User: The target is a Knr4/Smi1-like domain-containing protein from Gammaproteobacteria.

Target sequence: MSNLIKDLEHLLEKLPIDYKNALLSGSVFEADFKDDEEHWYSPFILWSKEEVESYQPDYGSELSSYLAIGSNGGGETYLLNLIDESVSVCDLIAGKDSLEYVAQNYSELLALLNN

Starting minibinder: NERDEELLRALMEAFEEYINGEMSSDEFYHELLQIYRQAEDNEDLRRLVKFLRDFAPVLYRARRRRRRR

This is the structural model for those sequences.
């Protein structure tokens, strides 16, 4: 488990193609969600490969199929489910009960963002 | 105890680096998470971590506004 998290090379074949392409192209960015025009509450920040490798939490068994791919700037972490490709957001300090569905896959997540 | 004192010092140093702009929001949250996990028997320290976690997005959004001007 830990060596998979520290080296994404072992996961490349398991990554959803849309996220894999972003990772391989070196995509990093920060964007607001389309429905957040009044406030700066919850940007999406896409992590670089190095950040993904550095910031993987110890999930325990309940979140073991997830890969952390980004954040909202400090409090919530975006998790990609490697089994069904969905993206959720979670406050890892609060734990798994804070897990909330965001999008069916990475491409749909991007469609929610102002870009 | 000595471990808890070391964790509190690490927490306050990370917070100082964060408010001074020397540490990114993601670096700071990662530090908070690590300290939180190590402080499992210290509810006061865990409560402080949660308080500082709630503060981080406020500073992040303020800094975003300055960069976007």
């Amino acid at each position: 488990m830990s060596n998979l998290i520290k080296d994404l090379e072992h996961l490349l074949e398991k990554l959803p193609i849309d996220y894999k392409n972003a990772l391989l192209s070196g995509s990093v960015f920060e964007a607001d969600f389309k429905d957040d025009e009044e406030h700066w509450y919850s940007p999406f920040i896409l992590w670089s490969k190095e950040e993904v490798e550095s910031y993987q939490p110890d999930y325990g068994s309940e979140l073991s199929s997830y890969l952390a791919i980004g954040s909202n700037g400090g409090g919530e972490t975006y998790l990609l489910n490697l089994i069904d490709e969905s993206v959720s957001v979670c406050d890892l300090i609060a734990g798994k009960d804070s897990l909330e569905y965001v999008a069916q896959n990475y491409s749909e997540l991007l469609a929610l963002l102002n870009n | 105890n000595e471990r808890d004192e070391e964790l509190l010092r690490a927490l306050m140093e990370a917070f100082e680096e964060y408010i001074n702009g020397e540490m990114s929001s993601d670096e700071f949250y990662h530090e908070l998470l690590q300290i939180y996990r190590q402080a499992e028997d210290n509810e006061d320290l865990r409560r402080l971590v949660k308080f500082l976690r709630d503060f981080a997005p406020v500073l992040y959004r303020a800094r975003r506004r300055r960069r976007r001007r």

Reply: All structures and binding outcomes here are predictions from modeled complexes of the two proteins, not measurements.

User: Is binding predicted to be stronger or weaker for the binder mutant Asp26Ile/Lys50Leu/Arg65Met?

Reply: Much weaker. In the starting design, Asp26 on binder helix 2 hydrogen-bonds to target Trp47 and Ser71, while Lys50 and Arg65 on helix 3 rest against target Ile93 and Trp40. Isoleucine cannot make those bonds, a possible cause, but the mutant cannot be placed reliably enough to read its contacts. The starting design remains the parent.

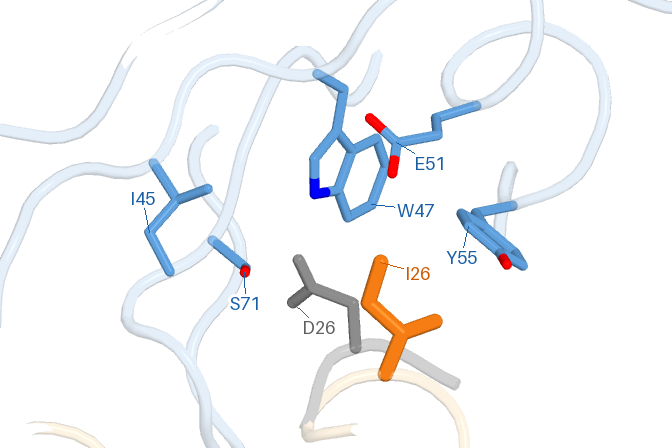
Asp26Ile near target Trp47, Tyr55 and Ser71, with the old side chain gray, the new one orange and target residues blue. Throughout, dashed lines are the polar contacts of just the one model drawn; only those that persist from model to model count as bonds in the text.

User: Consider Asp4Leu/Glu27Asp/Pro57Lys. Does it raise, lower or preserve predicted binding?

Reply: It raises it, and this mutant becomes the parent. Binder Pro57 only grazes target Gly74, whereas lysine lies against it and forms a salt bridge with target Glu76. Binder Asp27 turns a faint contact with target Tyr55 into a hydrogen bond. Position 4, on helix 1, has no lasting contact either way, so the other two substitutions are likelier contributors.

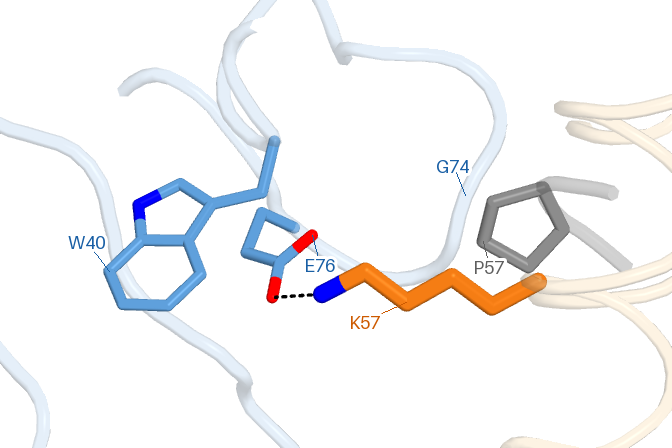
Pro57Lys with target Trp40, Gly74 and Glu76.

User: Suppose someone swaps in Ser24Met/Arg53Gln/Arg68Lys. Is that a predicted upgrade?

Reply: No, more of a wash, so the parent stays. Binder position 53 trades its salt bridge to target Asp91 for a hydrogen bond, while Lys68 gains a salt bridge to target Asp32, perhaps compensating. Met24, in a binder loop, loses only a glancing contact.

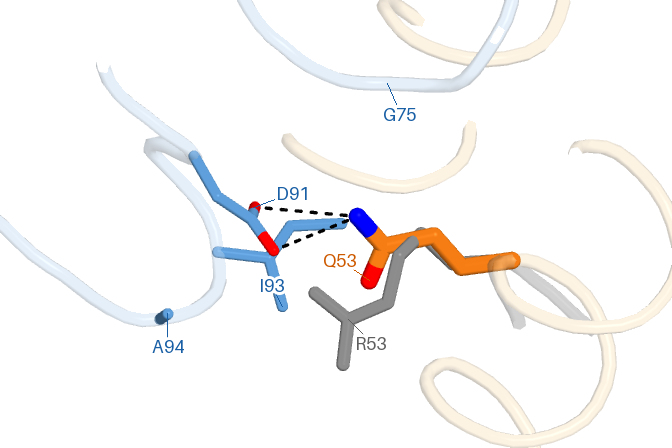
Arg53Gln with target Asp91 and Ile93.

User: Which word fits the predicted binding of Asp26Val/Leu32Met/Arg53Tyr/Arg61Trp: stronger or weaker?

Reply: Weaker, by a wide margin. Binder Val26 still touches target Trp47 and Tyr55 but loses the aspartate's hydrogen bonds. Binder Trp61 gives up bonds to the backbone of target His39, Trp40 and Ser42 for nearby packing. Binder Tyr53 bonds to target Gly75 and Asp91, and Met32 makes no stable contact. The lost polar bonds may outweigh the gains.

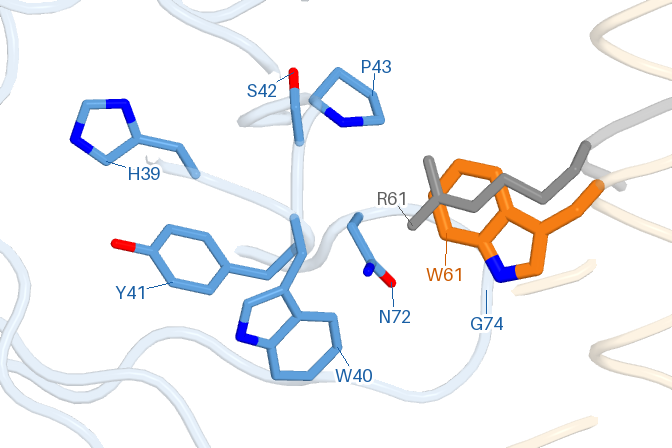
Arg61Trp with target His39, Trp40, Ser42 and Pro43.

User: Does Leu33Tyr/Tyr60Leu/Arg68Asn raise, lower or preserve modeled binding?

Reply: It lowers it. Tyr33 on binder helix 2 adds a bond to the backbone of target Asp58. On helix 3, however, Leu60 loses target Pro43, Asn68 holds nothing, and the unchanged Arg61 loses two backbone bonds. A looser helix 3 may be responsible.

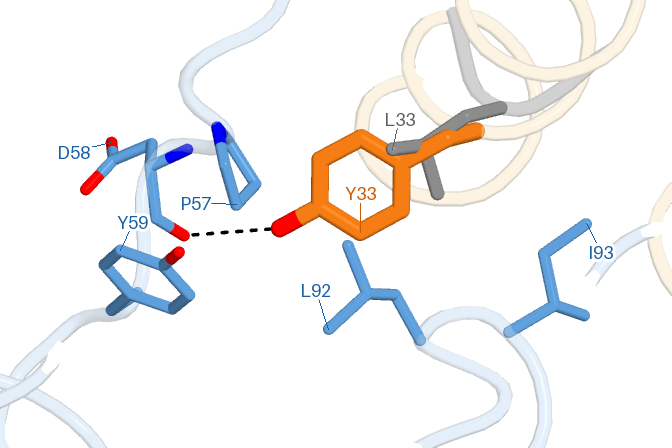
Leu33Tyr with target Pro57, Asp58, Leu92 and Ile93.

User: Would Asp26Lys/Arg53Gly/Arg61Lys/Arg65Phe be an upgrade?

Reply: No, a large predicted downgrade. Binder Lys26 pairs with target Glu51 but forfeits the bonds to Trp47 and Ser71. In the binder's helix 3, Gly53 loses its partners, Lys61 keeps only the bond to target Ser42, and position 65 stays unengaged. The binder also shifts. Matching a nearby charge apparently cannot offset these losses.

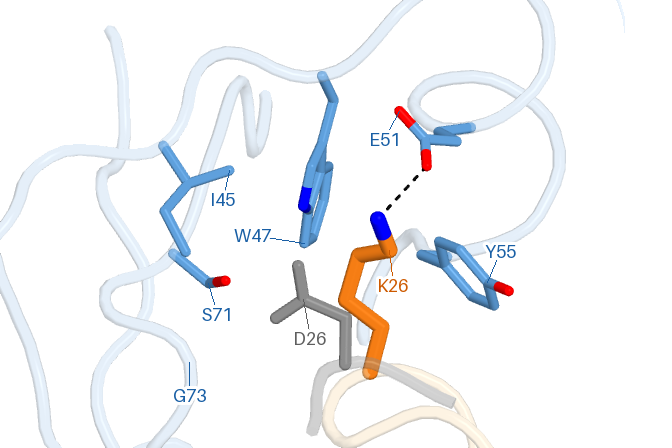
Asp26Lys with target Trp47, Glu51 and Ser71.

User: Should Asp27Glu/Arg53Asn/Tyr60His/Arg64Lys bind more strongly or more weakly?

Reply: More weakly, by prediction. Binder Asn53 and Lys64 make hydrogen bonds but lose the salt bridges to target Asp91 and Asp32, and Glu27 loses its bond to target Tyr55. Binder His60 gains bonds to the backbone of target Asn72 and Gly73, seemingly too little in return.

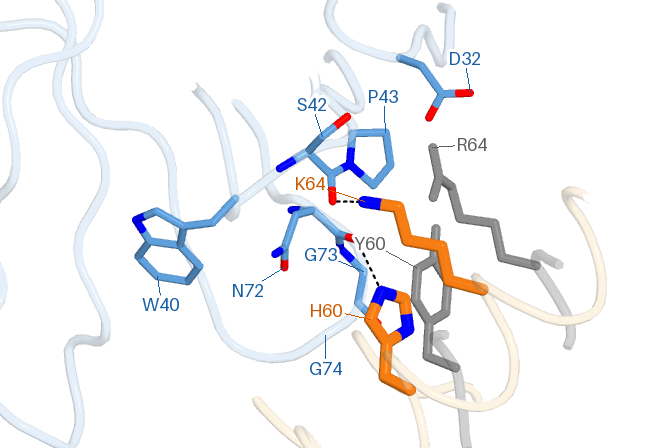
Tyr60His/Arg64Lys with target Asp32, Ser42, Asn72 and Gly73.

User: Take Arg37Ala/Tyr60Ala/Arg68Lys. Is predicted binding raised, lowered or preserved?

Reply: Roughly preserved, and the parent stays. Binder Ala37 lets go of target Asp58, Ala60 loses the ring's packing against target Pro43 and Gly73, and position 68 still just brushes target Asp32. The contacts do not explain why this costs so little, but neither Arg37 nor Tyr60 appears essential.

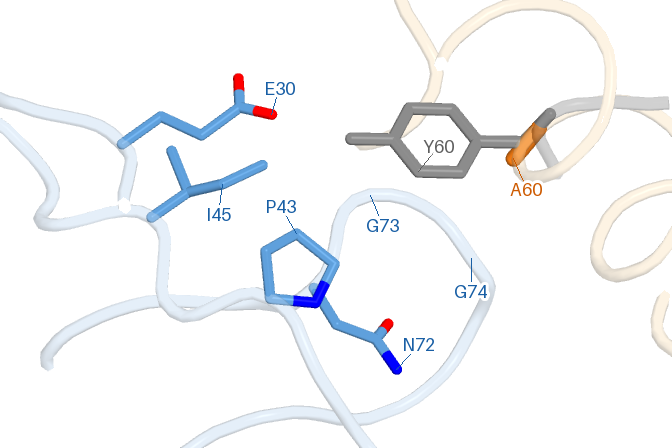
Tyr60Ala with target Pro43, Gly73 and Gly74.

User: Suppose Asp26Trp/Tyr29Asn/Tyr60Leu goes in. Is that an upgrade?

Reply: No, a steep predicted downgrade, with no dependable bound arrangement. In the parent, Tyr29 bonds to target Asp91 and the backbone of Gly75, Leu92 and Ile93. Removing it along with binder Asp26 and the Tyr60 ring plausibly strips away too much, though the blame cannot be divided.

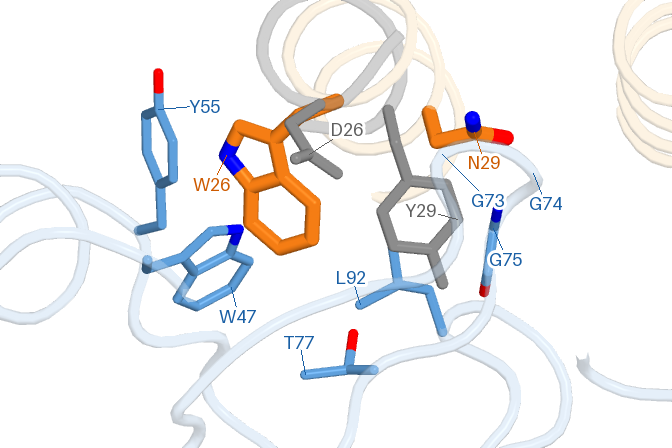
Asp26Trp/Tyr29Asn with target Trp47, Tyr55, Gly75 and Leu92.

User: Pick the word for the modeled binding of Leu33Ala/Arg64Tyr/Arg65Leu: stronger or weaker?

Reply: Stronger, making this the new parent. Binder Tyr64 replaces a salt bridge to target Asp32 with a hydrogen bond and spreads across the target loop at Tyr41, Ser42 and Pro43. Binder Leu65 newly meets Tyr41 too. Binder Ala33 keeps target Leu92 but loses Ile93, and binder His30 gains a bond to target Tyr59. Better loop coverage and a closer fit of helix 2 may both help.

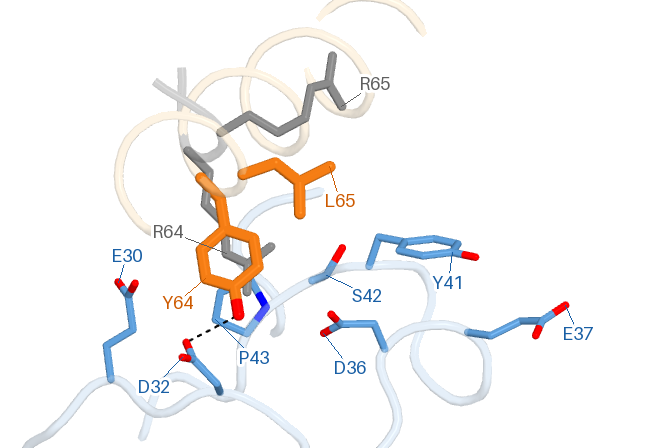
Arg64Tyr/Arg65Leu with target Asp32, Tyr41, Ser42 and Pro43.

User: Consider Tyr64Leu/Leu65Phe/Arg68Tyr. Does expected binding rise, fall or hold?

Reply: It falls. None of the new side chains keeps a stable contact, so the loop packing disappears, along with the salt bridges that Arg68 makes in this parent to target Asp32 and Asp36. Hydrophobic bulk alone seems a poor match for this acidic patch.

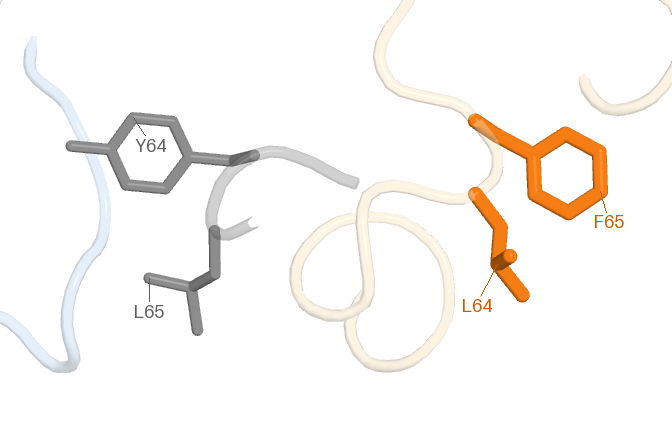
Tyr64Leu/Leu65Phe, with the parent overlaid on the mutant's pose and no target residue near enough to draw.

User: Would swapping in Arg37Met/Tyr60Ile/Tyr64Ile improve predicted binding?

Reply: No, it is a downgrade. Binder Met37 loses the salt bridge to target Asp58, Ile60 only skims target Gly73, and Ile64 leaves the target loop. The binder moves, and its Arg68 salt bridges break. As with leucine, an aliphatic residue at 64 seems unable to stand in for tyrosine.

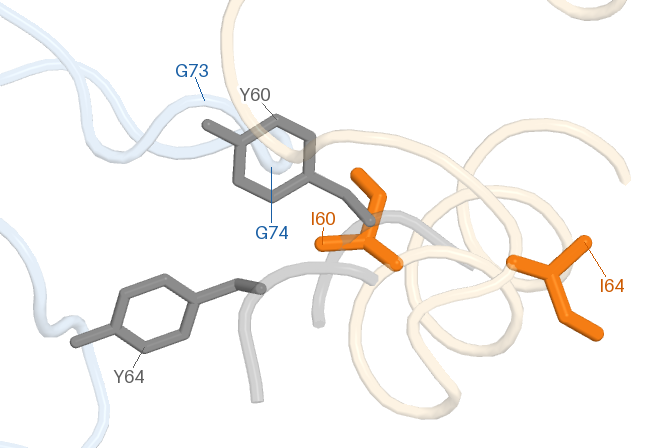
Tyr60Ile/Tyr64Ile near target Gly73 and Gly74, with the parent overlaid on the mutant's pose.

User: Is Tyr29Asp/Gln34Glu/Tyr60His computed to be a stronger or weaker binder?

Reply: Weaker. Binder Asp29 gains bonds to the backbone of target Gly74 and Gly75, and His60 retains the tyrosine's packing. But binder Glu34 loses glutamine's bond to target Asp58, and His30 loses target Asp58 and Tyr59. Added negative charge may be unwelcome near this acidic surface.

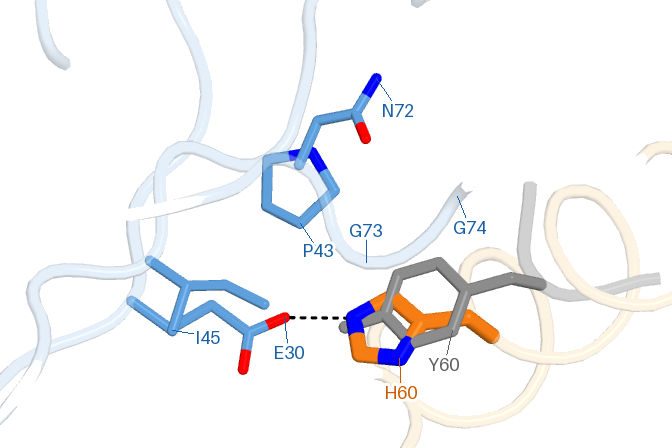
Tyr60His with target Pro43 and Gly73.

User: Does Tyr29Ile/Arg53Trp/Arg67Ala raise, lower or preserve predicted affinity?

Reply: It lowers it. Binder Ile29 adds contact with target Gly74, and Trp53 covers target Gly75, Leu92 and Ile93, exchanging the Asp91 salt bridge for a hydrogen bond. Binder Ala67 loses the salt bridge to target Glu30. The lost charge pairs may matter more than the added packing.

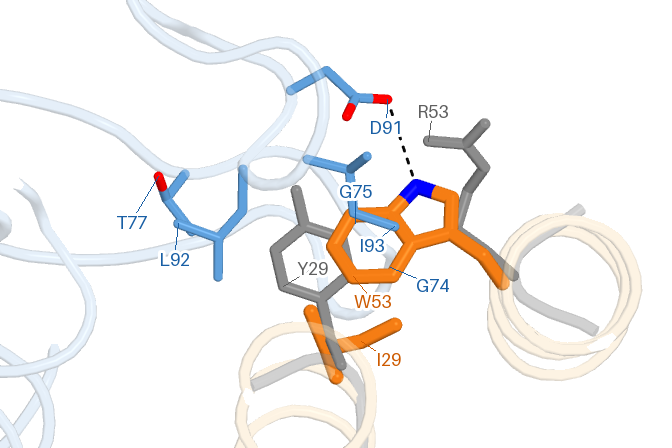
Tyr29Ile/Arg53Trp with target Gly75, Asp91, Leu92 and Ile93.

User: Suppose someone introduces Ser24Pro/Arg53Pro/Lys57Ser/Arg67Phe. Is that an upgrade?

Reply: No, predicted binding drops sharply. Binder positions 53, 57 and 67 lose their salt bridges to target Asp91, Glu76 and Glu30, and the binder sits differently. Proline at 53 may also distort helix 3. Binder position 24 stays at the fringe of target Tyr55.

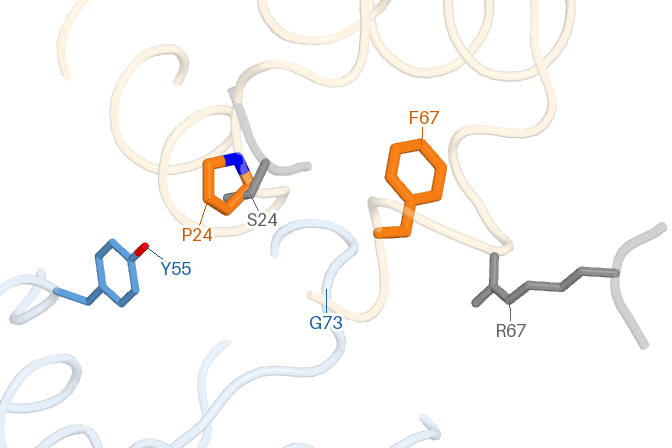
Ser24Pro/Arg67Phe with target Tyr55 and Gly73, the parent overlaid on the mutant's pose.

User: Stronger or weaker: what is predicted for Tyr29Phe/Gln34Arg/Arg53Tyr/Tyr60Ala?

Reply: Stronger, and it becomes the parent. Binder Tyr53 gives up the salt bridge to target Asp91 but lies across Gly75, Leu92 and Ile93, bonding to the backbone of the first two. Binder Phe29 adds target Gly74, while Arg34 and Ala60 keep only marginal contacts. Tyrosine's ring and hydroxyl plausibly suit this site, but Tyr53 also appears in the much poorer Val26 mutant, so it guarantees nothing alone.

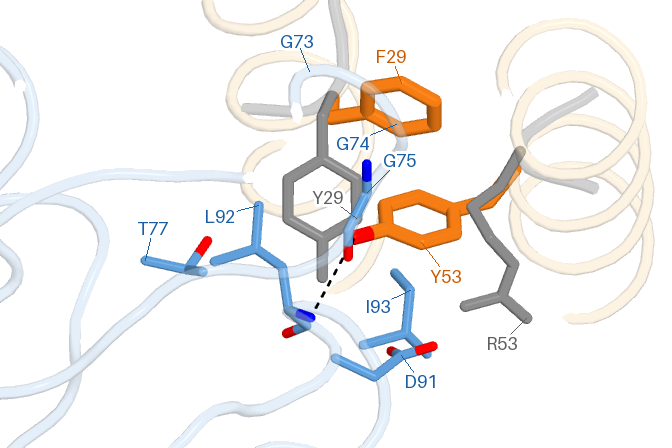
Tyr29Phe/Arg53Tyr with target Gly74, Gly75, Leu92 and Ile93.

User: Consider Arg34Lys/Ala60Ile/Arg61Pro. Does it raise, lower or preserve modeled binding?

Reply: It lowers it greatly. Binder Pro61 loses arginine's bond to the backbone of target Trp40, neither Lys34 nor Ile60 holds the target, and the binder shifts. Proline lacks the backbone NH that a helix uses, so disruption of helix 3 is a reasonable suspect.

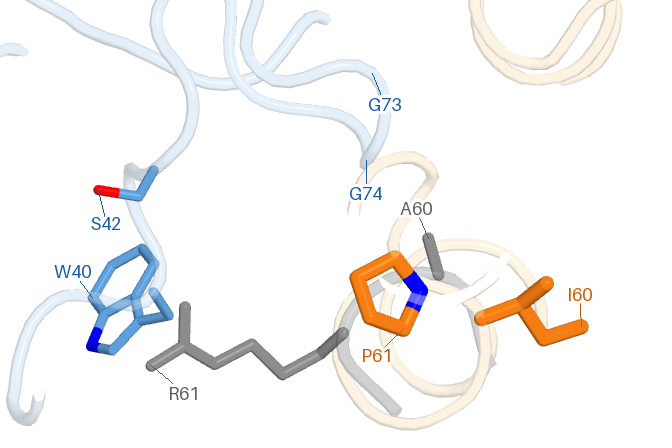
Ala60Ile/Arg61Pro with target Trp40, Ser42 and Gly73, the parent overlaid on the mutant's pose.

User: Which design is best overall?

Reply: The current parent, which carries Asp4Leu/Glu27Asp/Pro57Lys, Leu33Ala/Arg64Tyr/Arg65Leu and Tyr29Phe/Gln34Arg/Arg53Tyr/Tyr60Ala. It is predicted to bind far better than the starting design, with a confidently modeled interface.

Final sequence: NERLEELLRALMEAFEEYINGEMSSDDFFHELARIYRQAEDNEDLRRLVKFLYDFAKVLARARYLRRRR

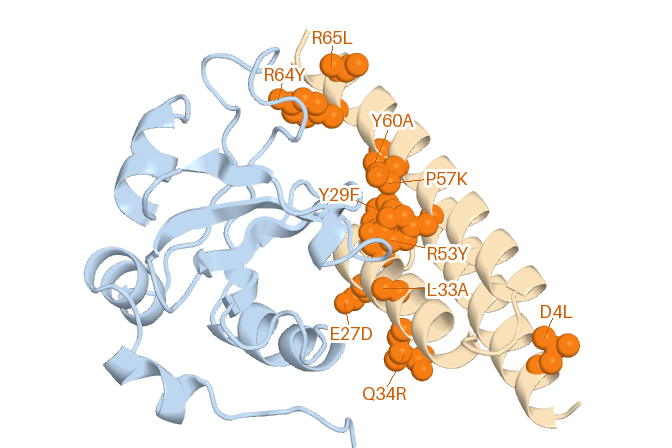
The final complex, with the target pale blue, the binder pale orange and side chains that differ from the start as orange spheres.

User: What does this target want from a binder?

Reply: Because the substitutions come in groups, individual preferences are inferences. On binder helix 2, the predictions favor Asp26 bonding to target Trp47 and Ser71. Polar neighbors support it: Ser25 bonds to target Gly73, Asp27 to Tyr55 and His30 to Tyr59. An aromatic ring at binder position 29 fits against target Gly74 and Gly75, and alanine suffices at 33.

On helix 3, they favor tyrosines that both pack and hydrogen-bond, at 53 beside target Leu92 and Ile93, and at 64 beside target Asp32, Ser42 and Pro43. Binder Arg61 bonds to the target's loop backbone, while positive side chains at 57, 67 and 68 meet target Glu76 and Asp91, Glu30, and Asp36, respectively. Position 60 can be small.

The predictions disfavor replacing binder Asp26, since every mutant lacking it fares far worse. They also argue against proline at 53 or 61, aliphatic residues at 64, extra acids at 29 and 34 together, and removing several salt bridges at once.